Interviewer: Which surface of the target, a DUF3194 domain-containing protein from Haloprofundus, does this 77-residue minibinder cover?

The target sequence is MSVQKLPSVSASADLTVFVSRDASGDLRTAVRERLRKLDGVTNVEAFELCGLRPGLNDLTVEVRATLVVELDVDAGEGATARRDAAALEAQLLDSFGVKRASVVSEVRDVRDA

The starting binder is PEGFTPEQRRIYYEYRDNYIAQTKLHKRMVKSLRKELAEGSSLSAEQIGEAIKRLTQIKDQAYIDLVSAYKKFKAEN

Here is the predicted structure of the unmutated complex.
């Protein structure tokens, strides 16, 4: 009875990510694939390219993205939006290839399943 | 290149392979960025232009590094 699904958060976040220049396809495809590989990300609903700085082996890309993310930590019932945002930022920052993450807005994605 | 030791040749070919790779990546990324500009992008034309400039500088540096390796190994033999 006490086993709970990890909560999902639908969030708008400002991210700075490293994207491989080796990625096949165009820039938008490469960015979308990078975002899909972030910890807990189950969906990339949308993103907007905000900055791009090429490097020797990768691209530093600034994006505003709308993501659905399963949180690593169950904030539990009654968790505040601030706690969800902090947990989400920590989780995204711990993901491989993320240099910066700042959650702009979030709503817990409450599902009956 | 003739006259290089096996080790110098291996290192020289690493530089050559890198230059070839950077040229291919440059061409593909510039094409992708021009497509972004043509189809409408949240990146500005100025941001796209600066990115292309930097990609070109990276490719040109790979060439300079290759030439420098060649000159260095020629001088060593």
């Amino acid at each position: 009875m006490s086993v709970q699904k990890l909560p999902s958060v639908s969030a708008s976040a400002d991210l700075t990510v490293f994207v491989s220049r080796d990625a096949s396809g165009d820039l938008r495809t490469a960015v979308r694939e990078r975002l899909r590989k972030l910890d807990g990300v189950t969906n990339v609903e949308a993103f907007e390219l905000c900055g791009l700085r090429p490097g020797l082996n990768d691209l530093t890309v600034e994006v505003r993205a709308t993501l659905v993310v399963e949180l690593d930590v169950d904030a539990g019932e009654g968790a505040t939006a601030r706690r969800d945002a902090a947990a989400l930022e920590a989780q995204l920052l711990d993901s491989f290839g993320v240099k910066r993450a700042s959650v702009v807005s979030e709503v817990r994605d409450v599902r009956d399943a | 290149p003739e006259g290089f030791t096996p080790e110098q040749r291996r290192i020289y070919y690493e530089y050559r392979d890198n230059y070839i790779a950077q040229t291919k990546l440059h061409k593909r990324m510039v094409k992708s960025l021009r497509k972004e500009l043509a189809e409408g992008s949240s990146l500005s034309a100025e941001q796209i232009g600066e990115a292309i400039k930097r990609l070109t500088q990276i490719k040109d540096q790979a060439y300079i590094d290759l030439v420098s390796a060649y000159k260095k190994f020629k001088a060593e033999n």

Designer: Its two helices and their connecting loop cover the target's stretch from Glu48 to Leu59, mostly strand, and a neighbouring patch from Arg21 to Arg28. Every structure and binding effect here is computed rather than measured.

Interviewer: What would you expect replacing the binder's leucine 55 with lysine to do to binding?

Designer: Probably weaken it. Either side chain rests on the target's Pro54 from the second helix, but the mutant loses contacts elsewhere, with target Arg21 and Asp26. A charged residue presumably suits the nonpolar proline ring less well. Leucine stays.

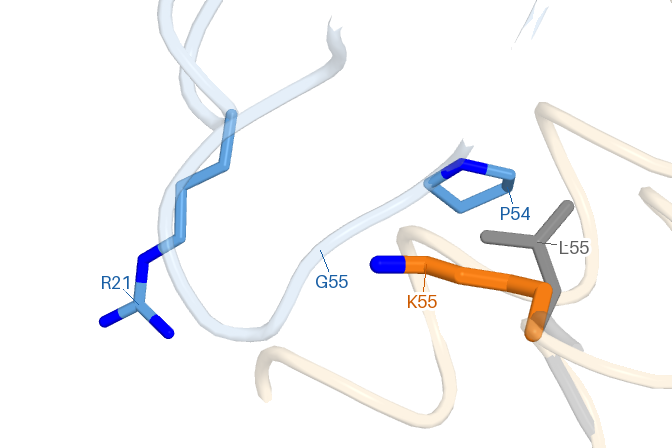
Leucine 55 to lysine, with the old side chain gray, the new one orange, and target Arg21, Pro54 and Gly55 blue. The close-ups each come from a single predicted structure, whose polar contacts are dashed; only those that persist from model to model count as bonds in the text.

Interviewer: Glutamine 57 to glutamate with alanine 62 to leucine: gain, loss, or wash?

Designer: A predicted gain, so this mutant becomes the incumbent, the design to beat. In the second helix, position 57 has no steady target contact either way, while Leu62 reaches the target's Leu56, which alanine does not. That hydrophobic contact is a plausible cause, though the replacements are not tested separately.

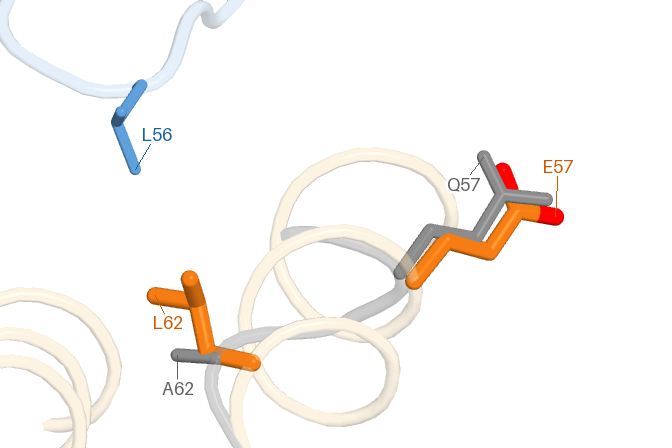
Alanine 62 to leucine and glutamine 57 to glutamate, with target Leu56.

Interviewer: Would the glutamine 8 to glutamate mutant bind more weakly than the incumbent, or more strongly?

Designer: Probably neither; the predictions are roughly equal. This first-helix position makes no lasting contact with the target as either residue, so the new charge has no obvious partner. Glutamine stays.

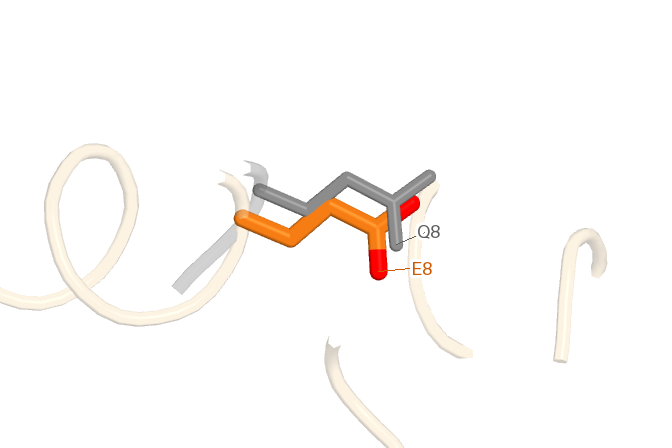
Glutamine 8 to glutamate, with no target residue near enough to draw.

Interviewer: I need a binder at least as good as the incumbent. Does serine 42 to lysine with leucine 55 to methionine clear that bar?

Designer: No, it is predicted to fall short. In the binder's loop, position 42 trades a hydrogen bond to the target's Leu49 backbone for a salt bridge with Glu48. Met55 still meets target Pro54, and several first-helix contacts shift. This pair alone cannot show which replacement costs more, and neither is kept.

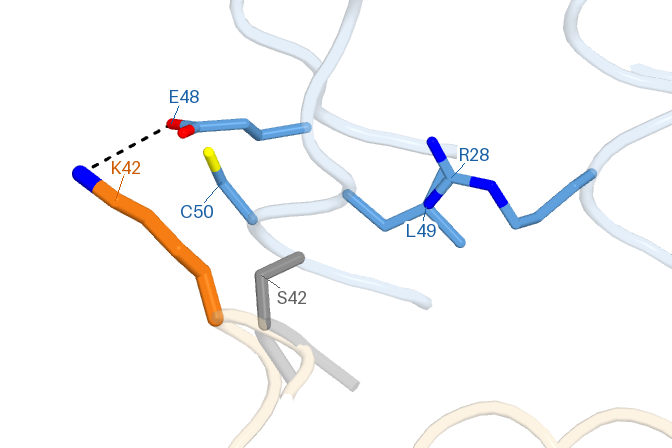
Serine 42 to lysine, with target Arg28, Glu48, Leu49 and Cys50.

Interviewer: Does isoleucine 58 to valine with leucine 62 to isoleucine disrupt association with the target?

Designer: Yes, the predicted disruption is severe, and both are dropped. Position 58 still lies against target Gly55 and Leu56, and position 62 against Leu56, so the contacts alone do not explain it.

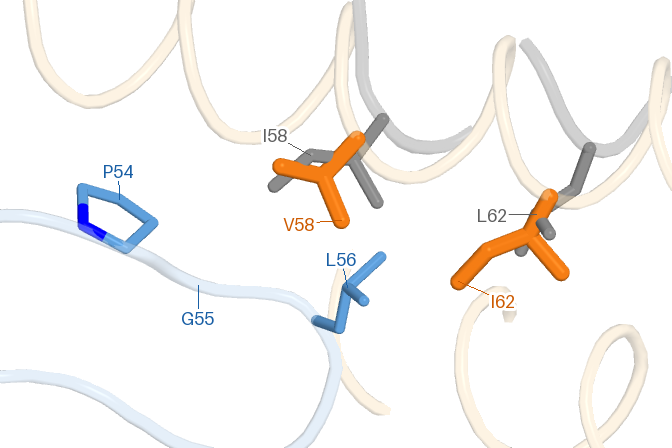
Isoleucine 58 to valine and leucine 62 to isoleucine, with target Pro54, Gly55 and Leu56.

Interviewer: Is isoleucine 58 to serine likely to make the binder stickier?

Designer: No, it is expected to be far less sticky. Isoleucine covers the target's loop at Gly55 and Leu56, whereas serine only grazes Leu56 and Arg21. The binder's Gln22 and Leu25 also lose hold of Arg21. A small polar side chain probably leaves that loop poorly covered, and isoleucine stays.

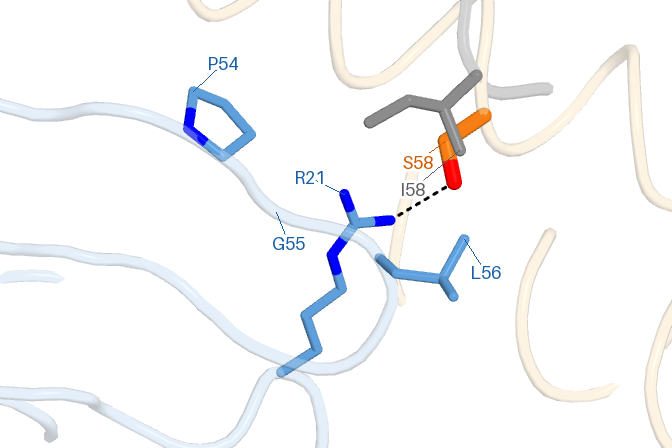
Isoleucine 58 to serine, with target Arg21, Pro54, Gly55 and Leu56.

Interviewer: What do you expect from leucine 25 to phenylalanine with arginine 54 to glutamate?

Designer: Stronger predicted binding, making this the incumbent. In the first helix, Phe25 keeps the contact with target Arg21 and also reaches Leu59. In the second, Glu54 forms a salt bridge with target Arg53, where arginine puts two positive charges together. Either change could help, despite lost contacts with target Asp26.

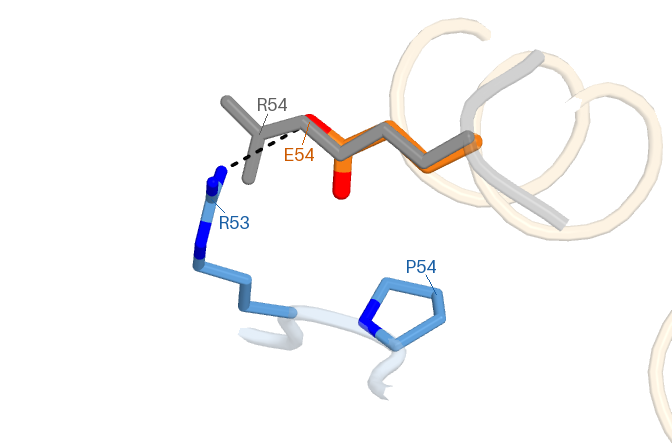
Arginine 54 to glutamate, with target Arg53 and Pro54.

Interviewer: A quick check on isoleucine 58 to methionine: gain, loss, or wash?

Designer: A computed loss, so isoleucine remains. Methionine touches target Pro54 and Gly55, as isoleucine now does, and adds Leu56, so missing contacts are no explanation. Perhaps the stiffer, branched isoleucine fits this loop better.

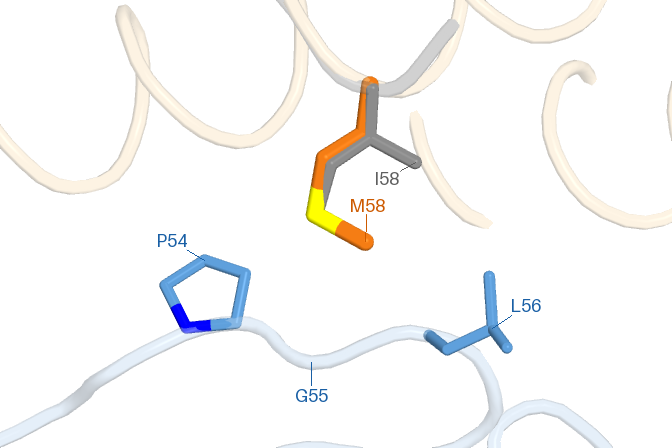
Isoleucine 58 to methionine, with target Pro54, Gly55 and Leu56.

Interviewer: Would lysine 35 to arginine with leucine 55 to lysine make binding weaker or stronger?

Designer: Much weaker, by prediction, and neither is kept. First-helix Arg35 makes a salt bridge with target Asp26, which lysine only brushes. Lys55 stays on target Pro54, but the binder's Gln22 again loses its hydrogen bond to Arg21. Lys55 is the likelier culprit, given its earlier result alone, though Arg35 may contribute.

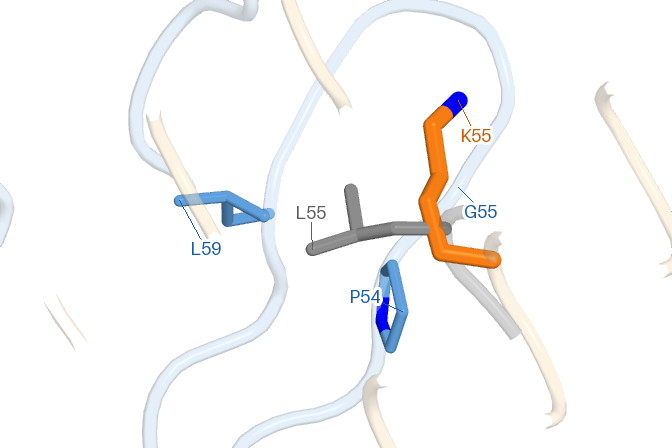
Leucine 55 to lysine, with target Pro54, Gly55 and Leu59.

Interviewer: Does leucine 33 to phenylalanine with alanine 51 to phenylalanine at least match the incumbent?

Designer: No, it is predicted to fall far short. The original residues meet target Leu52 from opposite helices. Both rings reach additional target residues, but the binder's Met29 leaves Leu59 and its Leu43 leaves Gly51. I infer that the bulk disturbs an already close fit. The smaller residues stay.

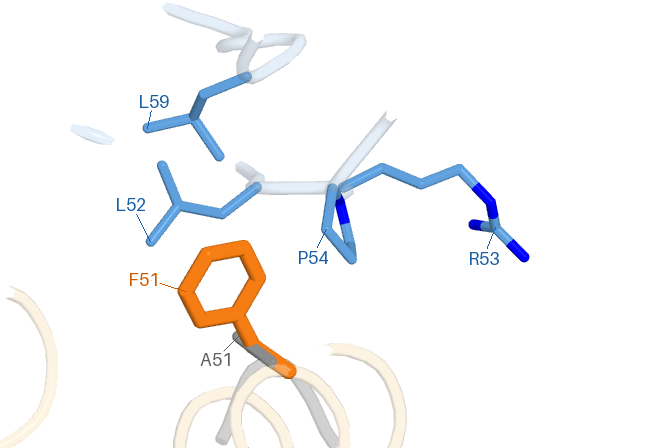
Alanine 51 to phenylalanine, with target Leu52, Arg53, Pro54 and Leu59.

Interviewer: Does serine 42 to lysine alone disrupt association?

Designer: No, modelled association is about the same, and serine stays. The hydrogen bond to the target's Leu49 backbone gives way to contact with Glu48, apparently an even trade. That casts suspicion on Met55 in the earlier pair, although the incumbent has since changed.

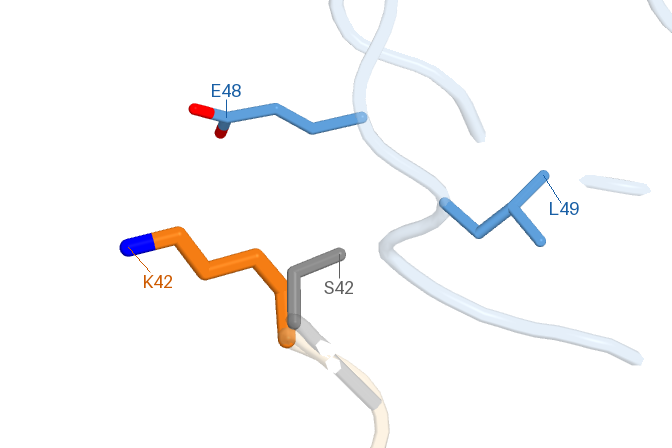
Serine 42 to lysine, with target Glu48 and Leu49.

Interviewer: Is alanine 21 to isoleucine with alanine 51 to glutamate likely to make the binder stickier?

Designer: No, far less sticky in the prediction, so both alanines remain. First-helix Ile21 makes fuller contact with target Arg21, but Glu51 loses target Pro54, and the binder's Gln47 loses its hydrogen bond to the Cys50 backbone. A larger, charged residue beside target Leu52 may be the trouble, though its effect is not isolated.

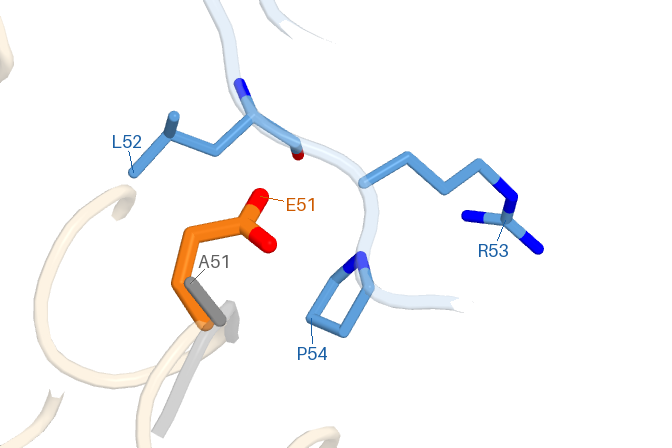
Alanine 51 to glutamate, with target Leu52, Arg53 and Pro54.

Interviewer: What would glutamine 22 to tyrosine do to binding, if anything?

Designer: I expect it to strengthen binding, and this mutant becomes the incumbent. From the first helix, glutamine hydrogen-bonds to target Arg21. Tyrosine instead lies against Arg21 and Leu56 and hydrogen-bonds to the Gly55 backbone. A ring with a polar tip seems to suit this spot, even though the binder's Met29 loses contact with Leu59.

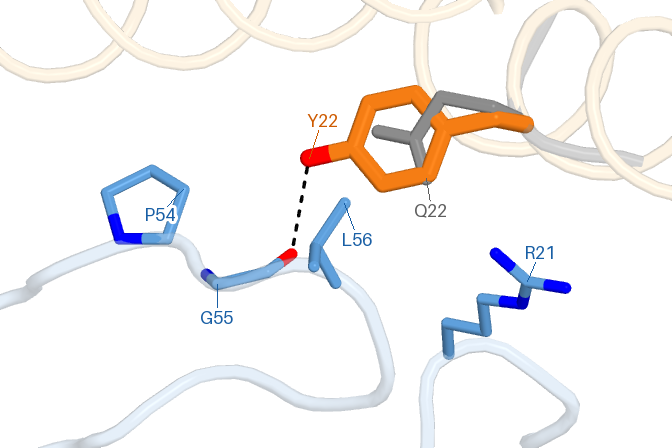
Glutamine 22 to tyrosine, with target Arg21, Pro54, Gly55 and Leu56.

Interviewer: Tyrosine 22 to arginine with glutamate 54 to arginine: gain, loss, or wash?

Designer: A large predicted loss, and both are discarded. Arg22 still bonds to the target's loop backbone, but gives up the ring's packing and sits near target Arg21. Arg54 keeps the contact with target Pro54 but sits near Arg53. Charge repulsion plausibly hurts at both sites.

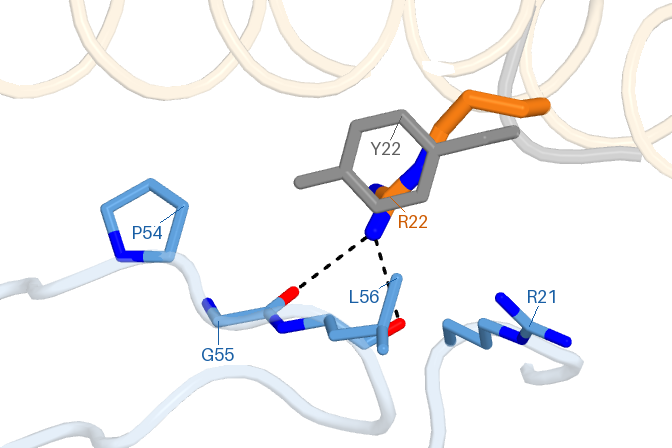
Tyrosine 22 to arginine, with target Arg21, Pro54, Gly55 and Leu56.

Interviewer: Would methionine 29 to tyrosine with alanine 51 to lysine bind more weakly than the incumbent, or more strongly?

Designer: Far more weakly, the prediction suggests, so the incumbent stands. Its Met29, in the first helix, touches target Leu27, and its Ala51 touches Leu52 and Pro54. The mutant cannot be placed reliably on the target, so crowding is only a guess.

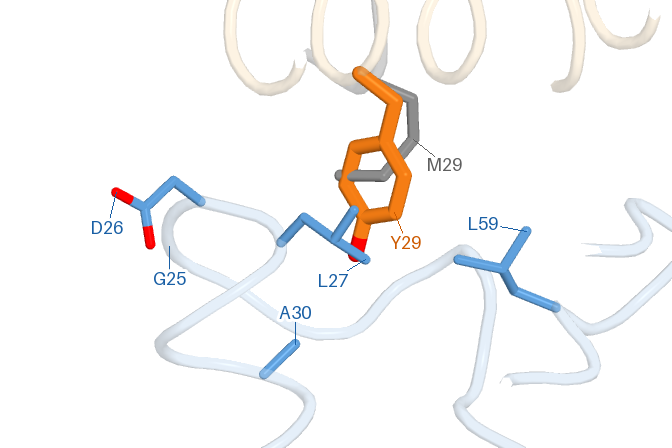
Methionine 29 to tyrosine, with target Gly25, Asp26, Leu27, Ala30 and Leu59.

Interviewer: Does serine 32 to tryptophan with glutamine 47 to phenylalanine clear the incumbent's bar?

Designer: No, it is computed to fall far below. Ser32 in the first helix and Gln47 in the second hydrogen-bond to the target backbone at Leu27 and Cys50, respectively. The aromatic replacements touch the target but lose both bonds, and neighbouring contacts with target Arg28, Gly51 and Leu52 go too. Added bulk seems a poor substitute, and neither is kept.

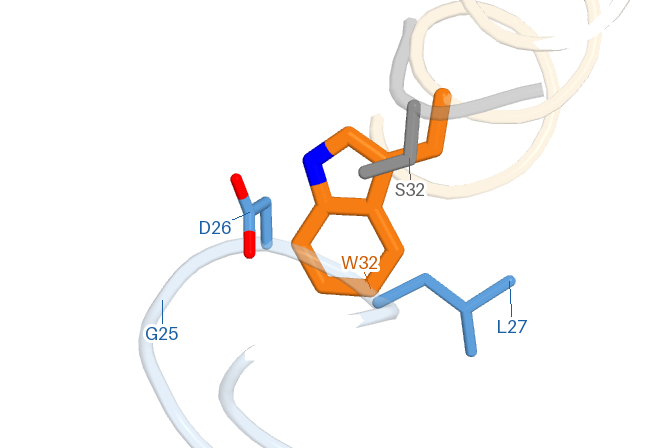
Serine 32 to tryptophan, with target Gly25, Asp26 and Leu27.

Interviewer: Which design comes out best overall?

Designer: The one carrying glutamine 22 to tyrosine, leucine 25 to phenylalanine, arginine 54 to glutamate, glutamine 57 to glutamate and alanine 62 to leucine. It is predicted to bind far better than the start, with a confidently modelled interface.

Its sequence is PEGFTPEQRRIYYEYRDNYIAYTKFHKRMVKSLRKELAEGSSLSAEQIGEAIKELTEIKDQLYIDLVSAYKKFKAEN

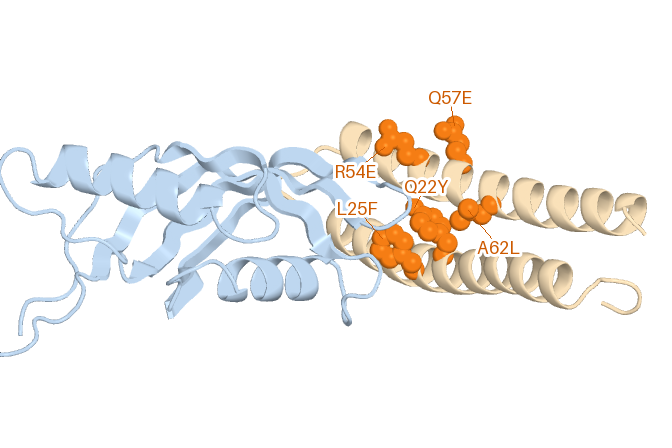
The final complex, with the target pale blue, the binder pale orange, and side chains that differ from the start as orange spheres.

Interviewer: What does this target want from a binder?

Designer: The predictions favor hydrophobic cover from the target's Pro54 to Leu59, supplied by the binder's Leu55, Ile58, Leu62 and Phe25, with Tyr22 adding both packing and a backbone hydrogen bond. They also favor glutamate at 54 near target Arg53, although that salt bridge does not persist in the final model, a small Ala51, and polar Ser32 and Gln47 to bond with the target backbone. Only the preferences at 22, 55 and 58 rest on single replacements; the others are inferred from pairs.

They argue against positive charge at binder positions 22, 54 and 55, bulk or charge at 51, exchanging the isoleucine at 58, and trading the hydrogen bonds at 32 and 47 for aromatic rings.